Substitutions in a nanobody against a DUF6504 protein

The target was a DUF6504 domain-containing protein from unclassified Austwickia: MRCMNEPIAVVLDEDVPVAFTWRGRSYVVREVLDHWRERRAWWRTALEAGDLVAEDLEERVWRVAASPGRALATGVYDLGRSRAWRLVRIAD

The starting nanobody, numbered sequentially rather than by antibody convention, was: EVQLVESGGGLVQAGGSLRLSCVASGIDFDLDYMAWYRQPPGNERDWVATIIRDKPYYADSVKGRFTVSRDNAKNTLYLQMNSLEPEDTATYYCWDWDYTIWGQGTLVTVSS

This is the structural model for those sequences.
Amino acid sequence: MRCMNEPIAVVLDEDVPVAFTWRGRSYVVREVLDHWRERRAWWRTALEAGDLVAEDLEERVWRVAASPGRALATGVYDLGRSRAWRLVRIAD
Amino acid sequence: EVQLVESGGGLVQAGGSLRLSCVASGIDFDLDYMAWYRQPPGNERDWVATIIRDKPYYADSVKGRFTVSRDNAKNTLYLQMNSLEPEDTATYYCWDWDYTIWGQGTLVTVSS
């Protein structure tokens, strides 16, 4: 898994990711593999924001199998949400 | 060969409306995942709206103003854009996941 911290736009169907856009490319979720909560590095967030609430310290993470096209290879992506969606990790 | 061709762009006053069309040719119009993107001048391509079969989804910046829909009899995907703002100025692209193709784009200019 390669760590990332890049913004994404996520398409949700009843709170479940079904697609996302990363770096101007659209990815369709073929399968949701897992989801869980992670704690962010709260000390870094506190230093940067000044106005913290508990929700800012946690991300809901979705591990998805997704591809940028029907005939293209499927990758594994961890999509994290706190105040906004981010691409957290990529696997091959 | 499958092609996507956008049309309906142009110059419009702020507060105005436009309807963009994306005509798919070379296949039956049974594309499961289609989307609209836009590229503002000098910027990267941004997601606008997605339709998965008949269920639409929108970026926050366009919710309540834009409507995506499709007409399978005409092999056409639509984007109805209302309450246009200068920030909506961009080239609008139609995209398809099933064939992994982009259209050529149609320019929308919103003046104040």

All structures and binding outcomes here came from computation, and none was measured.

Mutant 1. With Trp97 to Gln in the binder's CDR3, the modelled complex appeared far less stable than the parent, our best design so far. The tryptophan had lain against target Val28, Arg30 and Pro68 through Arg70, hydrogen bonding to the backbone of Ser67 and Arg70. Smaller, polar glutamine probably could not cover that surface, and no reliable pose emerged.

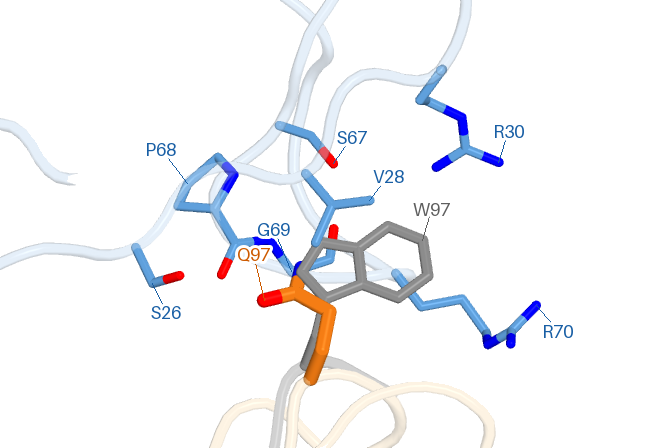
Trp97 (gray, old) to Gln (orange, new), overlaid on the parent's pose near target Val28, Arg30 and Ser67 through Arg70 (blue). These views use one predicted model apiece and draw its polar contacts as dashes; the text goes by what most predictions agree on, which may be fewer bonds.

Mutant 2. After Tyr33 to Phe, Lys55 to Ser and Trp97 to Phe, predicted affinity fell sharply. In the parent, Tyr33 of CDR1 rested on target Val28, and Lys55 of CDR2 formed a salt bridge with target Asp13. The mutant's placement was uncertain, so we could not apportion the blame.

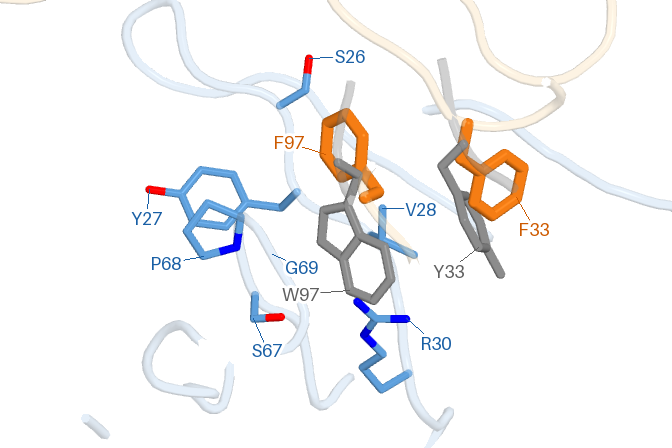
Trp97 to Phe and Tyr33 to Phe near target Val28, Arg30 and Pro68.

Mutant 3. Trp97 to Leu, Asp98 to Phe and Thr100 to Gln were predicted to weaken binding greatly. Besides the tryptophan, this removed Asp98's salt bridge to target Arg70 and replaced the threonine touching target Gly69. Again, there was no dependable pose.

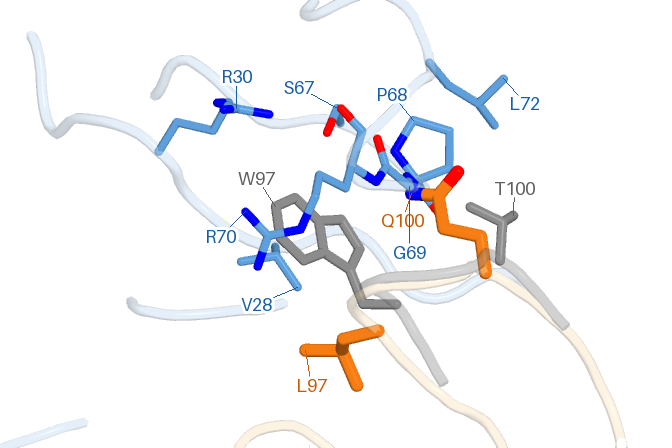
Trp97 to Leu and Thr100 to Gln, overlaid on the parent's pose near target Val28, Arg70 and Leu72.

Mutant 4. The Tyr57 to Leu form was expected to grip more tightly, and became the parent. This CDR2 residue moved from target Val11, Leu12 and Asp13 to Ala9 and Val11, small hydrophobic side chains that plausibly suited leucine. The binder shifted, trading framework Tyr37's hydrogen bonds for new ones from Trp47 to target Gly24 and Thr50 to target Ser26.

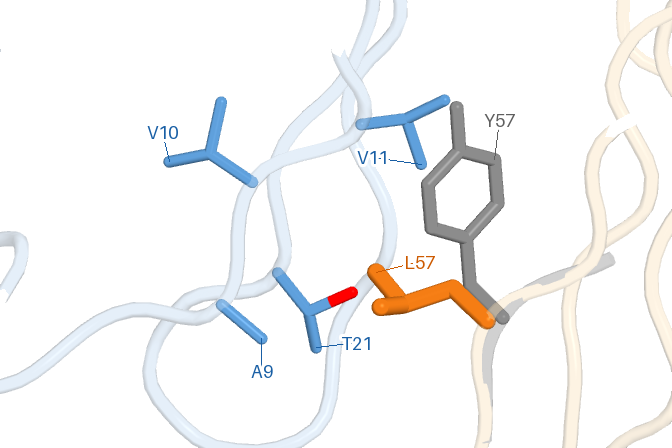
Tyr57 to Leu in the new pose, beside target Ala9, Val10 and Val11.

Mutant 5. Asp28 to Thr with Asp98 to Ser improved predicted affinity, and both were kept. Binder position 28, in CDR1, had no lasting contact either way. Position 98 exchanged its salt bridge with target Arg70 for a backbone hydrogen bond to that residue. The salt bridge thus seemed dispensable, though neither substitution could be credited alone.

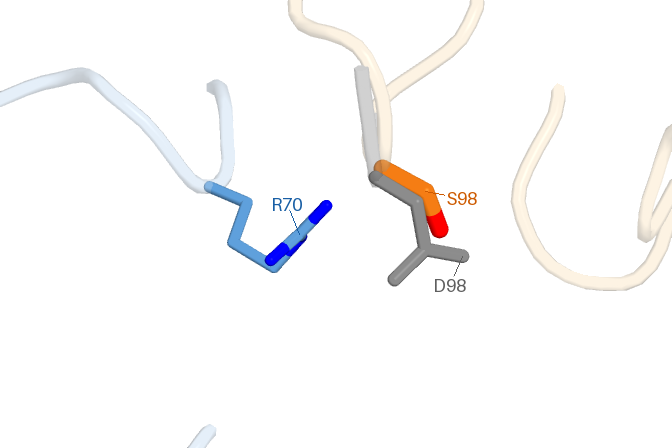
Asp98 to Ser beside target Arg70.

Mutant 6. Carrying Leu57 to Ile and Trp97 to Leu, the complex appeared far less stable in the model, with no convincing pose. The parent's Leu57 had touched target Ala9, Val10 and Val11. Given the first mutant, losing the broad tryptophan ring was the likelier cause.

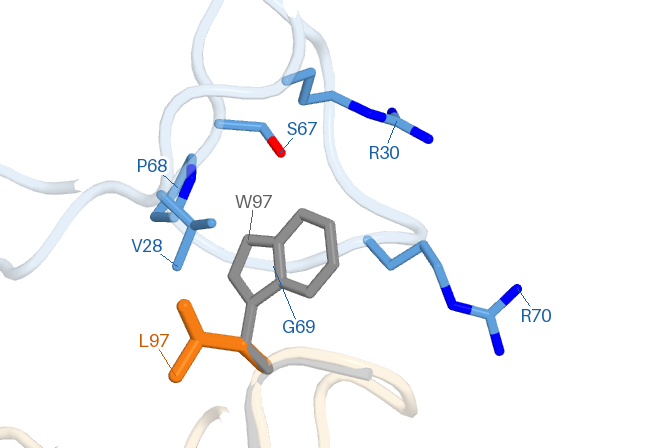
Trp97 to Leu, overlaid on the parent's pose near target Val28, Arg30 and Arg70.

Mutant 7. After Leu57 to Tyr, Ser98 to Asp and Thr100 to Asp, the binder showed a large predicted loss of affinity. The pose shifted, with Tyr57 on target Val11, Leu12, Asp13 and Val18. The aspartates made salt bridges to target Arg70 and Arg25, but Thr100's hydrogen bonds to the backbone of target Arg70 and Ala71 disappeared.

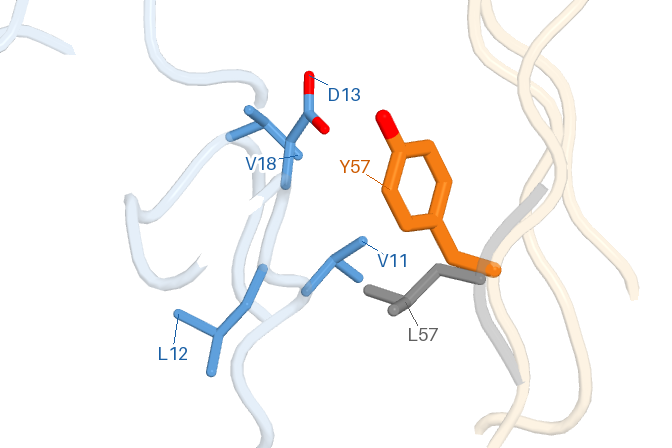
Leu57 to Tyr in the new pose, beside target Val11, Leu12, Asp13 and Val18.

Mutant 8. Leu57 to Tyr alone was predicted to weaken binding greatly. The ring again left target Ala9 and Val10 for Leu12, Asp13 and Val18, and the shifted binder lost Trp47's contact with target Thr21. Tyrosine's bulk apparently favored a poorer seating, which could by itself explain the previous mutant.

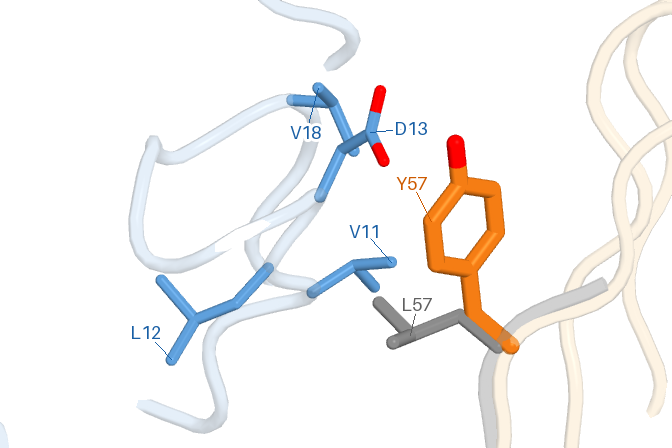
Leu57 to Tyr in the new pose, along target Val11 through Asp13 and Val18.

Mutant 9. The Phe29 to Asp form was predicted to hold on about as tightly as the parent, and was not kept. Neither side chain at this CDR1 position touched the target consistently, which probably explained why so drastic a chemical change mattered so little.

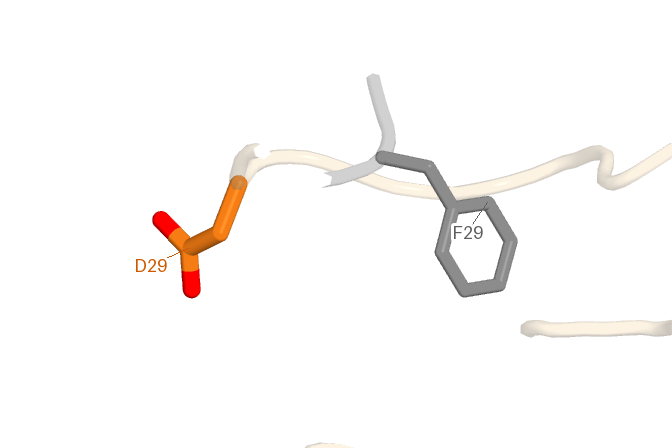
Phe29 to Asp in the new pose, with no target residue close enough to draw.

Mutant 10. Tyr33 to Phe with Leu57 to Phe markedly weakened computed affinity. Phe33 still rested on target Val28. Phe57, however, lay on target Val11, Leu12 and Asp13, as tyrosine had, and binder Trp47 lost its hold on target Gly24. That pointed toward the ring at 57, without isolating it.

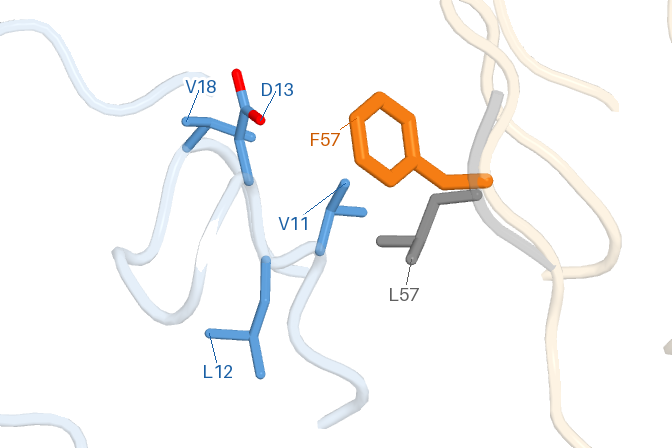
Leu57 to Phe in the new pose, beside target Val11, Leu12 and Asp13.

Mutant 11. With Leu57 to Arg, Ser98 to Gly and Thr100 to Phe, the modelled complex appeared far less stable. Arginine put a charge where leucine had met a hydrophobic patch, and phenylalanine lacked the hydroxyl that Thr100 could offer the target's loop. Without a trustworthy pose, these remained possible explanations.

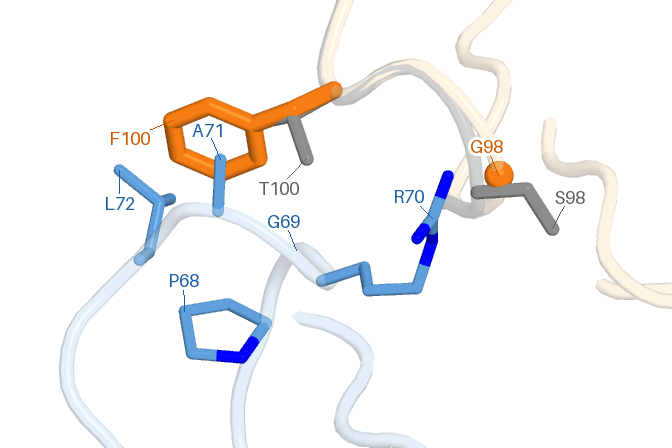
Thr100 to Phe and Ser98 to Gly, overlaid on the parent's pose near target Pro68 through Leu72.

Mutant 12. After Thr50 to Ile and Thr100 to Phe, predicted affinity dropped steeply. In CDR2, Ile50 gave up the hydrogen bond to target Ser26 and only grazed Val11 and Ala19. Phe100 met target Arg25, Pro68 and Leu72 but lost the bonds to Arg70 and Ala71. The pose shifted, and hydrophobic contact seemed a poor replacement for hydrogen bonding.

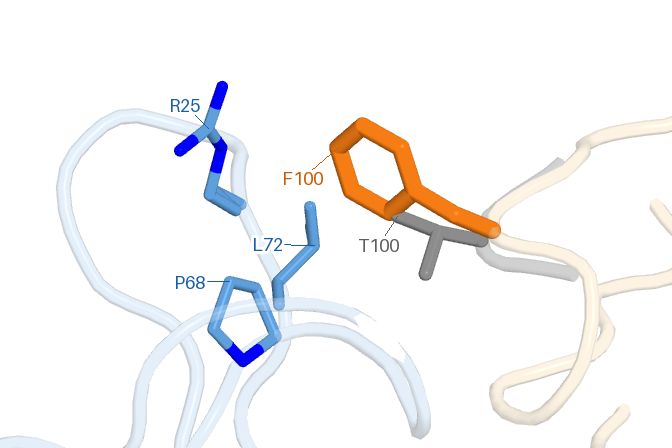
Thr100 to Phe in the new pose, beside target Arg25, Pro68 and Leu72.

Mutant 13. Phe29 to Asp, Trp97 to Phe and Thr100 to Gln were predicted to weaken binding severely, leaving the pose uncertain. The first had been about neutral alone, so suspicion fell on the two CDR3 substitutions, which replaced residues holding the target's loop around Arg70.

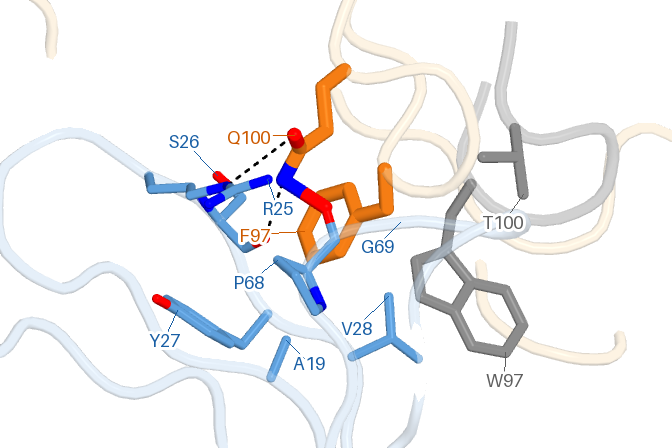
Trp97 to Phe and Thr100 to Gln near target Val28, Pro68 and Gly69.

Mutant 14. The Lys55 to Tyr form was expected to grip less tightly. Lysine had stretched along target Val11, Leu12 and Asp13, whereas tyrosine missed Leu12, and binder Ile52 lost Val11. Although binder Arg53 gained a salt bridge to target Asp13, the rigid ring seemed to fit less well than the flexible chain.

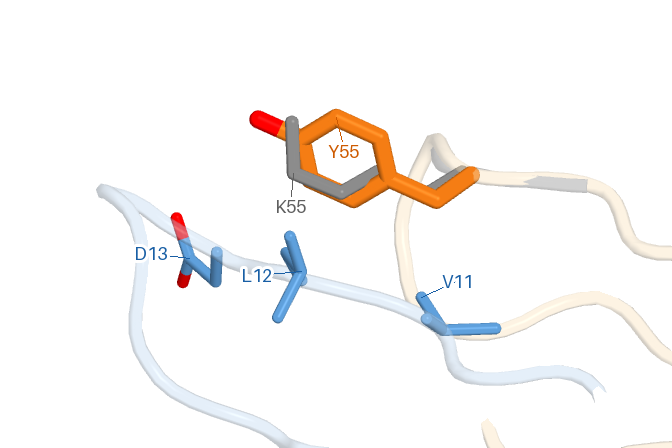
Lys55 to Tyr beside target Val11, Leu12 and Asp13.

Mutant 15. Lys55 to Ile with Leu57 to Phe lowered predicted affinity. Ile55 touched only target Asp13, Phe57 touched only Val11, and binder Ile52 again lost Val11. Thinner coverage of this strand was a plausible cause.

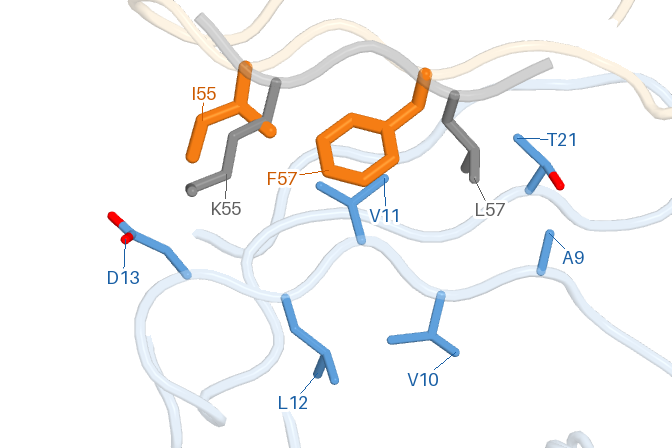
Leu57 to Phe and Lys55 to Ile along target Ala9 through Asp13.

Mutant 16. Carrying Leu57 to Trp and Ser98 to Asp, the complex appeared much less stable in the model. Asp98 regained its salt bridge to target Arg70, but Trp57 kept only target Val11. Binder Ile52 lost target Val11 and Ala19, and binder Lys55 lost Asp13, suggesting that the large ring held CDR2 away.

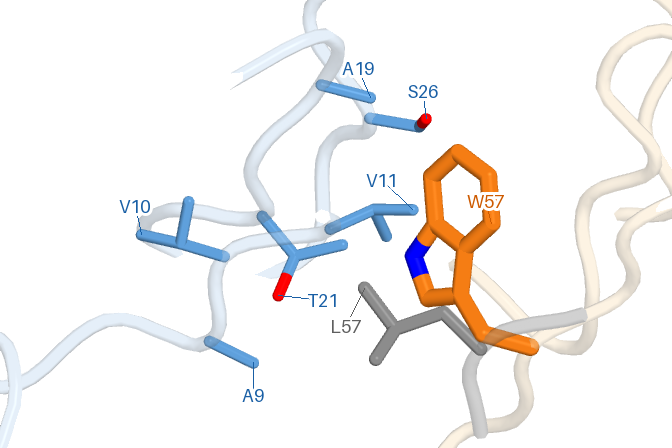
Leu57 to Trp near target Ala9, Val11 and Thr21.

Mutant 17. After Arg53 to Lys, Pro56 to Ile and Leu57 to Ile, the binder showed a predicted gain in affinity, and all three were kept. CDR2 positions 53 and 56 made no persistent contact before or after. Ile57 sat on target Ala9 and Val11, while binder Trp47 gained Ala9 but lost its hydrogen bond to Gly24. These contacts did not clearly explain the gain.

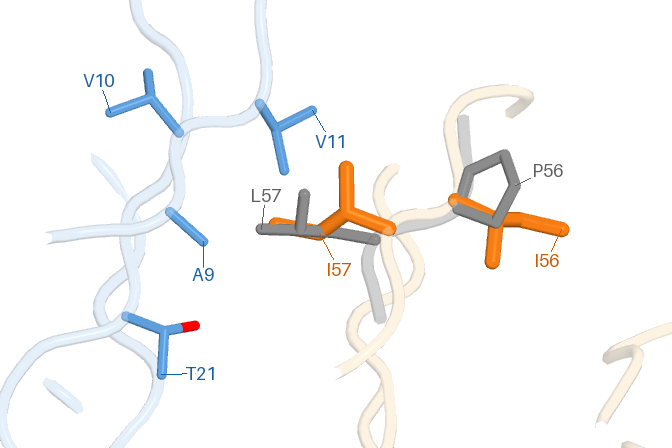
Leu57 to Ile and Pro56 to Ile near target Ala9, Val11 and Thr21.

That last mutant was the best overall, with a confidently modelled interface and predicted binding far better than at the start. It carried Asp28 to Thr, Arg53 to Lys, Pro56 to Ile, Tyr57 to Ile and Asp98 to Ser: EVQLVESGGGLVQAGGSLRLSCVASGITFDLDYMAWYRQPPGNERDWVATIIKDKIIYADSVKGRFTVSRDNAKNTLYLQMNSLEPEDTATYYCWDWSYTIWGQGTLVTVSS

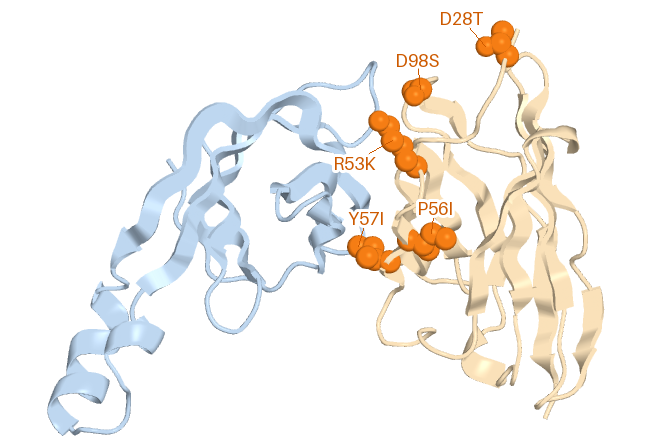
The final complex, with the target pale blue, the binder pale orange and side chains differing from the start as orange spheres.

So what did this target want? The predictions favored tryptophan at binder position 97, spanning target Val28, Arg30 and the loop around Pro68. Every mutant lacking it fared far worse, although only glutamine was tried alone. They also favored a branched aliphatic side chain, leucine or isoleucine, at binder position 57, against target Ala9 and Val11.

Around those anchors, the favored designs kept flexible lysine at 55 and small hydroxyl-bearing threonines at 50 and 100, bonding to target Ser26 and the backbone of Arg70 and Ala71. The threonines, however, were only replaced alongside other residues. Binder Tyr33, Tyr37, Trp47, Ile52 and Trp95 completed the interface.

The predictions argued against aromatic rings at 57, tyrosine at 55, and giving up close packing or hydrogen bonds for salt bridges to the target's arginines.